# Sequence variants of a minibinder against an Acinetobacter DUF7716 protein

The target is a DUF7716 domain-containing protein from Acinetobacter.

Target sequence: MIQIVTIRDLYETVIRAKENEWVYVNLIAWNKSPKESIFFIISEEEVDNLPDEKVYESDDGAFLPIELQELYLSPWMEIGTLKGVIENLKLISNNFNDETFIQGINYYREYDTFLDA

Starting binder sequence: MRVYYGQNLKYKYRLEVEDSISDEEAEKLLDDVFKKHDNVIRIIIIQEGNDYIIYYMDANGKLYFGSVKVPYTREERRERKAAAQQ

Predicted structure:
Amino acid sequence: MIQIVTIRDLYETVIRAKENEWVYVNLIAWNKSPKESIFFIISEEEVDNLPDEKVYESDDGAFLPIELQELYLSPWMEIGTLKGVIENLKLISNNFNDETFIQGINYYREYDTFLDA
Amino acid sequence: MRVYYGQNLKYKYRLEVEDSISDEEAEKLLDDVFKKHDNVIRIIIIQEGNDYIIYYMDANGKLYFGSVKVPYTREERRERKAAAQQ
Repeated sequence: MIQIVTIRDLYETVIRAKENEWVYVNLIAWNKSPKESIFFIISEEEVDNLPDEKVYESDDGAFLPIELQELYLSPWMEIGTLKGVIENLKLISNNFNDETFIQGINYYREYDTFLDA
Repeated sequence: MRVYYGQNLKYKYRLEVEDSISDEEAEKLLDDVFKKHDNVIRIIIIQEGNDYIIYYMDANGKLYFGSVKVPYTREERRERKAAAQQ
């Protein structure tokens, strides 16, 4: 698994990551203070390879490593969707930064489509 | 694919659902679509691997794309992975 502690590092990781992996966050923390959120990329393969006693089921029905249970992680965004959010923002704006990235992410999460210019 | 016709508020819609997806799951996914946009007239729900993919269009012709993880048990995940490798 990959732990990411800043929006900037999330951006740089997403552009290199596999599209079919998911990012996990504490949704309450993301909604309250996106810039202070901690992000986890956890592949289904790595969880499938864990013994059952090292896995827990989240409230959202995801299976995750048990050491993360107290973080209350939820599936947040698929990497492929995040790549699309980044690509769209670069097309509609000359000024990509952490704030515009957050806006693009939140827009997609709310509307299932990319932010318009 | 299964096809359903319905109405949400004043908008009639056409829903297509892949056969592997239960009506109960499809209803939950459709409810989420209408929560985000109440004027949707076409919805297609398919499964790609362990994700539901939802393509939908509103009455103005705007297209939308959502994805949601399938809530498999661990045993179901193992069975699907084994079947897919052959």

All structures and outcomes here come from computation, not from experiment.

1. Would swapping the starting design for the R77K mutant improve binding? No, the prediction is a lateral change. In the binder's second helix, R77 rests against target E44 and forms salt bridges with target E44 and D48. Lysine only grazes them, which suggests that these bridges are dispensable. The starting design remains the incumbent.

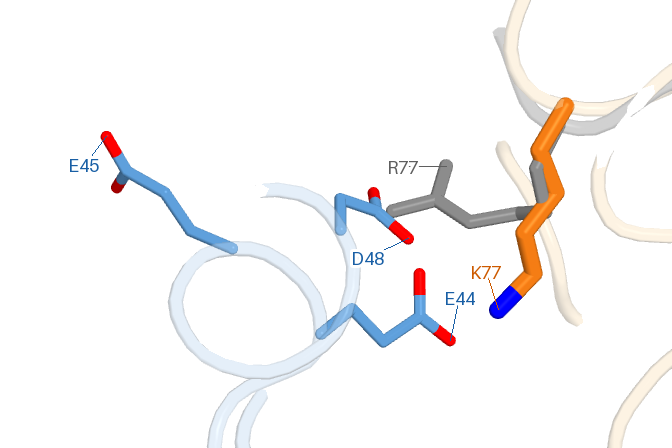
R77K beside target E44, E45 and D48, with the old side chain in gray, the new one in orange and target residues in blue. Here and below, any dashes link polar atoms that lie close in one sampled model; a bond that most other predictions lack is treated as absent in the text.

2. Is Y56Q likely to hurt the interaction? Yes, it is predicted to hurt badly, and it is dropped. Y56, on the binder's fourth strand, lies against target D112 and hydrogen-bonds to it. The mutant cannot be placed reliably on the target, so its contacts are unknown. Glutamine can also donate a hydrogen bond, but it may lack the reach and broad surface needed here.

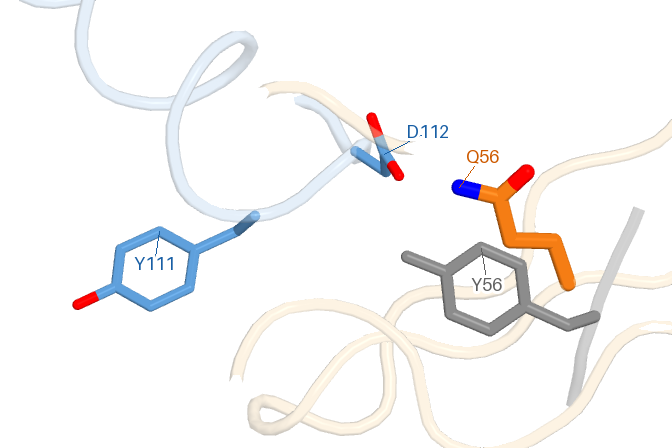
Y56Q laid onto the earlier design's pose, with target Y111 and D112.

3. How does R77P rate as a modification? Very harmful, by prediction, so the incumbent stays. Binder R77 pairs with target E44 and D48, while the proline mutant has no dependable binding pose. Since lysine gives up those salt bridges harmlessly, the likelier problem is proline disrupting the second helix.

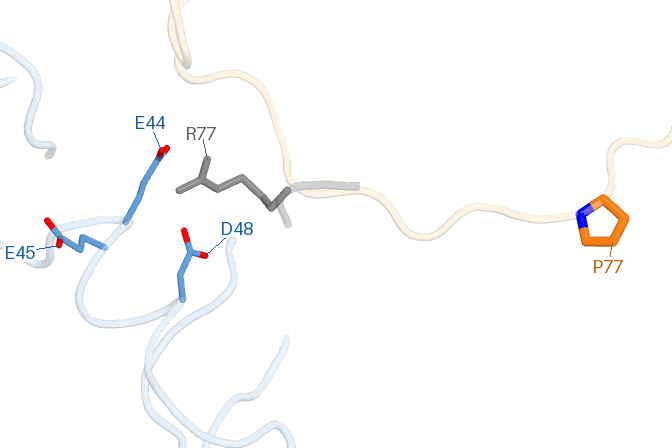
R77P laid onto the earlier design's pose, with target E44, E45 and D48.

4. Would the K36N mutant outcompete the incumbent? No, it is expected to lose by a wide margin and is set aside. From the binder's first helix, K36 touches target E110 and forms a salt bridge with target D112. The mutant's placement is uncertain, but a short, neutral asparagine is probably a poor partner for this acidic patch.

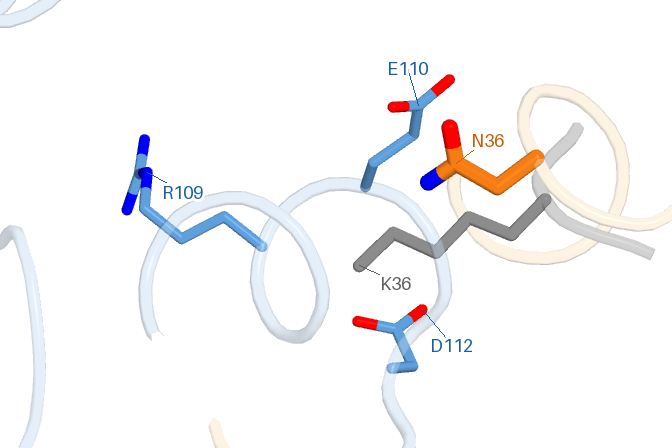
K36N with target R109, E110 and D112.

5. What's the binding verdict on P71L? Favorable: much stronger predicted binding. P71, in a binder loop, makes no steady contact, whereas leucine settles against target D60, G61 and A62. Nearby, binder F65 and S67 gain contacts with target Y108, and binder K69 meets target Y24, although S67 loses its hydrogen bond to target E78. Both the new packing and a backbone freed from proline may contribute. This mutant becomes the incumbent.

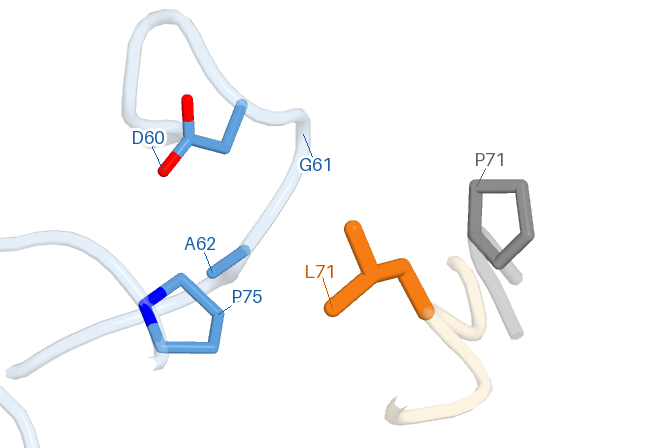
P71L with target D60, G61, A62 and P75.

6. Is binding enhanced by D32R? Yes, the model has it enhanced. D32, in the binder's first helix, has no lasting contact, while arginine forms a salt bridge with target D112. The gain could come from that bridge or from removing a negative charge near an acidic surface. D32R is carried forward alongside P71L.

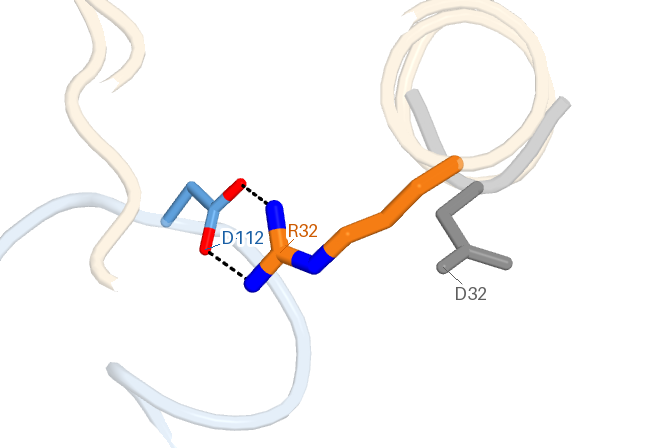
D32R with target D112.

7. Would trading the incumbent for the L71Q mutant improve binding? No, it is a sideways move in the prediction, and leucine stays. Glutamine lies against target G61 and A62 just as leucine does, so this contact does not seem to require a hydrophobic side chain.

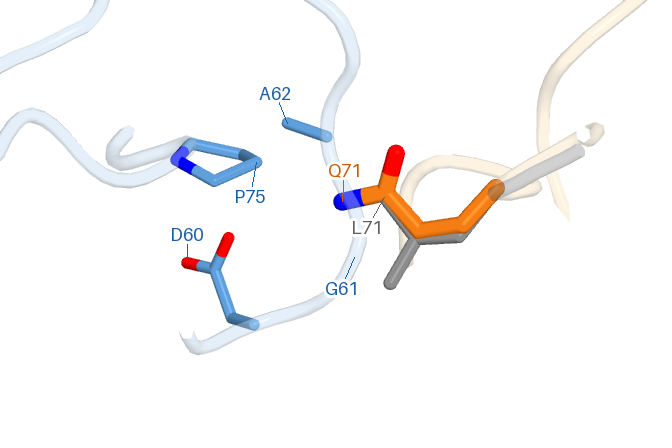
L71Q with target D60, G61, A62 and P75.

8. Should we expect T73Y to hurt the interaction? Yes, predicted binding weakens, and the substitution is not kept. T73, in a binder loop, only brushes target F63. Tyrosine presses against target E44 and hydrogen-bonds to it, while binder R74 and R78 gain salt bridges to target D48 and E57, respectively. These added contacts do not explain the setback.

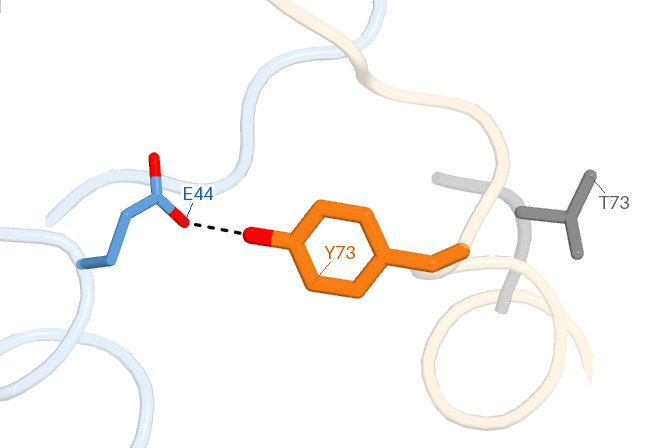
T73Y with target E44, the old binder laid onto the new pose.

9. How should L71H be rated? Neutral, according to the model, so the incumbent holds. Histidine keeps leucine's contacts with target G61 and A62 and adds a hydrogen bond to the backbone of target D60, with no evident benefit. Such different side chains faring alike suggests that replacing proline with something that reaches this patch matters more than the exact chemistry.

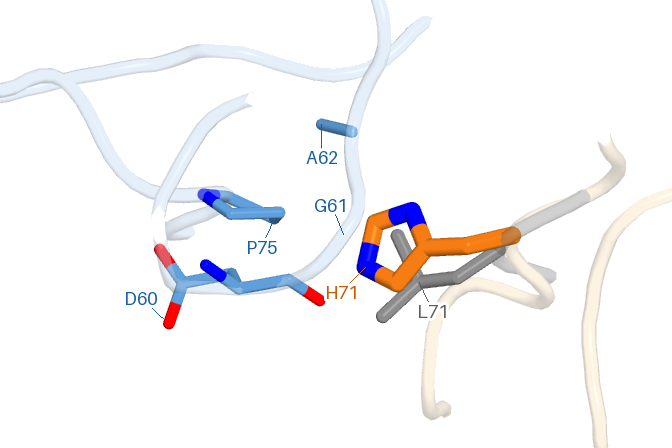
L71H with target D60, G61, A62 and P75.

10. Would the D51S mutant outcompete the incumbent? Yes, it is predicted to. On the binder's fourth strand, D51 hydrogen-bonds to target W22 but sits close to the like charge of target E78. Serine keeps the bond to W22 and adds one to E78, plausibly turning a repulsion into an attraction. Binder K62, F65 and S67 also gain packing against target T113, T81 and W22, respectively. D51S joins the incumbent.

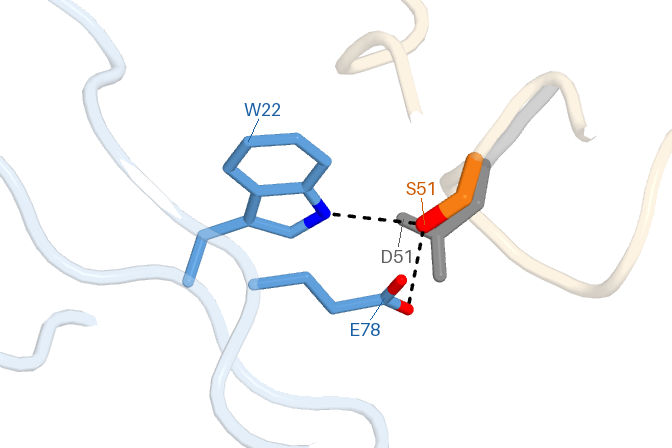
D51S with target W22 and E78.

11. What's the verdict on R74K? Indifferent: no real change in computed binding. In the binder's second helix, R74 forms a salt bridge with target E57 and leans on target F63. Lysine keeps only the F63 contact, while binder K81 gains packing against target D48. The bridge appears optional, but with nothing gained, arginine stays.

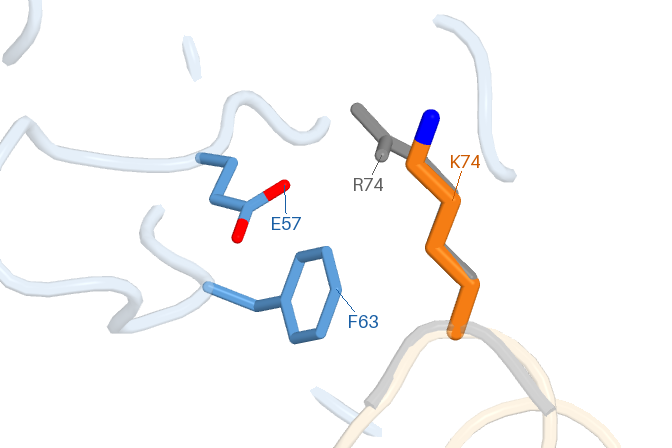
R74K with target E57 and F63.

12. Does R32A enhance binding? No, predicted binding is essentially unaltered, and the incumbent stands. Alanine gives up the salt bridge to target D112 and makes no steady contact of its own. The earlier benefit of D32R therefore probably owes more to removing aspartate than to adding arginine.

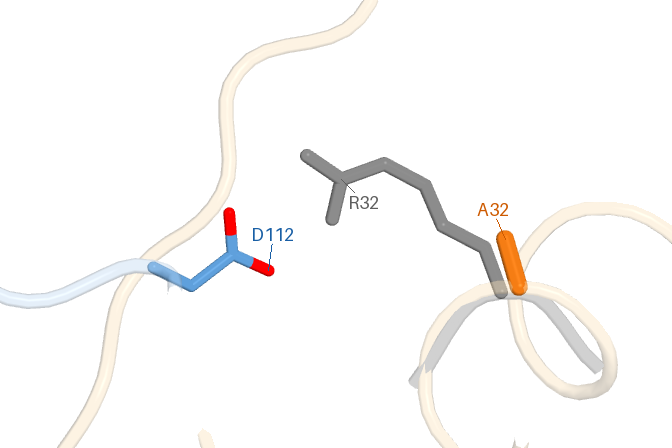
R32A with target D112.

13. Would switching to the N50V mutant improve on the incumbent? No, it is modelled as a lateral change and is not adopted. Both residues rest against target E44 from a binder loop, so polarity seems to matter little here. Elsewhere, binder R74 takes over hydrogen bonds to the backbone of target V47 and L50 from binder R77, which also loses its salt bridge to target D52.

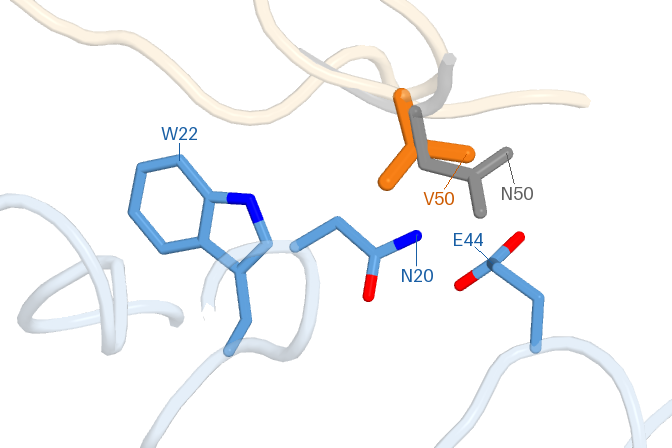
N50V with target N20, W22 and E44.

14. Is R77H likely to harm the interaction? No, it is expected to stay about the same, and arginine is retained. In the incumbent, binder R77 bonds to the backbone of target V47 and L50, pairs with target D52 and touches target V55 and F63. Histidine instead sits against V47 and F63 and hydrogen-bonds to target D48. As with lysine, arginine's particular contacts look replaceable.

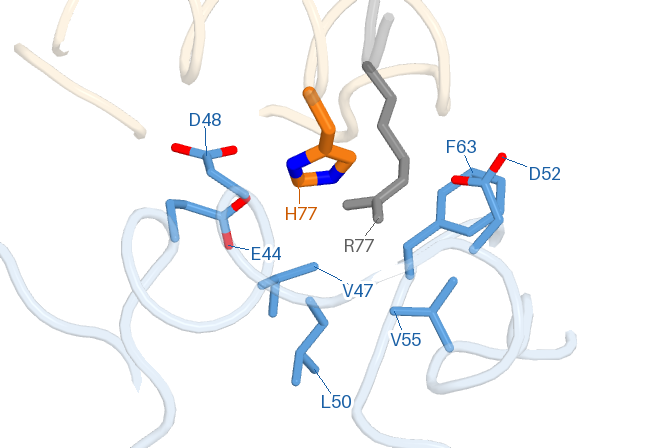
R77H with target E44, V47, D48, L50, D52, V55 and F63.

15. How does G66S rate for binding? Most likely neutral, going by the prediction, so glycine stays. On the binder's fifth strand, either residue only skims target Y108 and D112. Binder F65 loses a backbone hydrogen bond to target Y108 while binder S67 gains packing against target E78, changes that may offset each other.

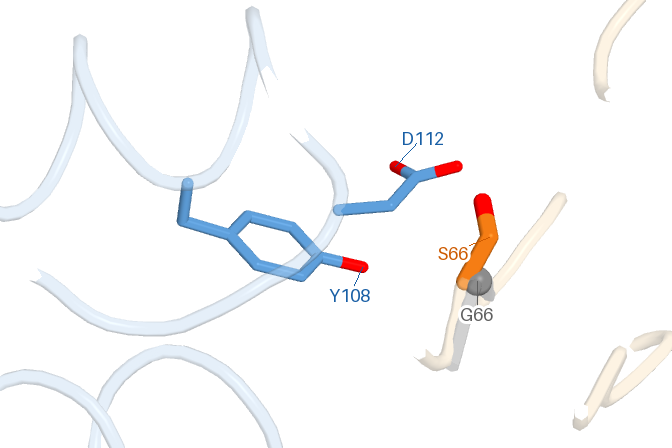
G66S with target Y108 and D112.

16. Would the R32K mutant outcompete the incumbent? Plausibly not; they are evenly matched in the model, and arginine remains. Lysine keeps the positive charge but has no steady target contact, losing the bridge to target D112. This again suggests that avoiding aspartate is what counts at this position.

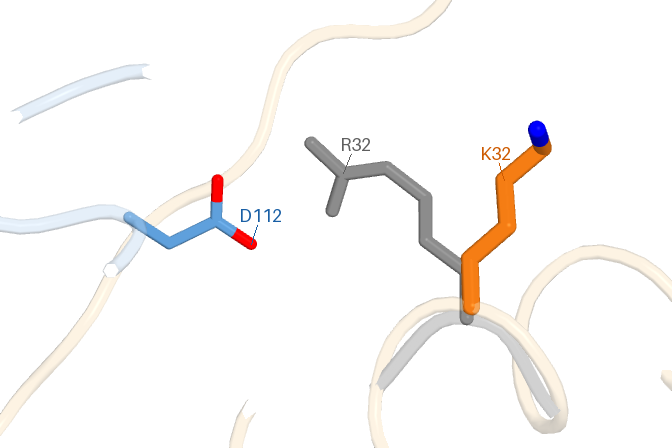
R32K with target D112.

The best design overall is D32R+D51S+P71L. It has a confidently modelled interface and is predicted to bind far better than the starting design.

Final binder sequence: MRVYYGQNLKYKYRLEVEDSISDEEAEKLLDRVFKKHDNVIRIIIIQEGNSYIIYYMDANGKLYFGSVKVLYTREERRERKAAAQQ

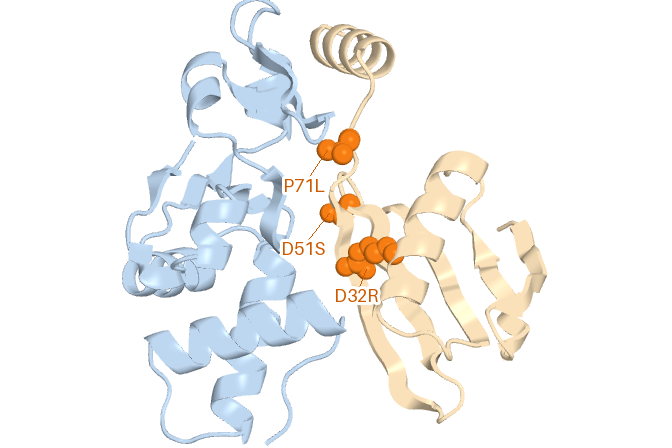
The whole final complex, with the target in pale blue, the binder in pale orange and the side chains that differ from the start as orange spheres.

So what does this target want from a binder? The predictions favor a firm hold around target D112, with a long, positive side chain at binder position 36 and a hydrogen-bonding aromatic at position 56. Shorter amide side chains are very costly at both. Alongside them, binder F65 pairs its backbone with that of target D112 and nestles against target T81, Y108 and F114, although no substitution tests its importance.

At binder position 71, the predictions favor a residue other than proline that can reach target G61 and A62, and leucine, glutamine and histidine serve about equally well. At binder position 51, they favor serine, small and neutral, which can hydrogen-bond to both target W22 and E78. Binder position 32 accepts arginine, lysine or alanine, and the individual salt bridges from binder R74 and R77 appear expendable.

The choices to avoid on the binder, by these predictions, are aspartate at 32 or 51 near the target's acidic residues, proline at 71 or within the helix at 77, and tyrosine at 73 despite the contacts it adds.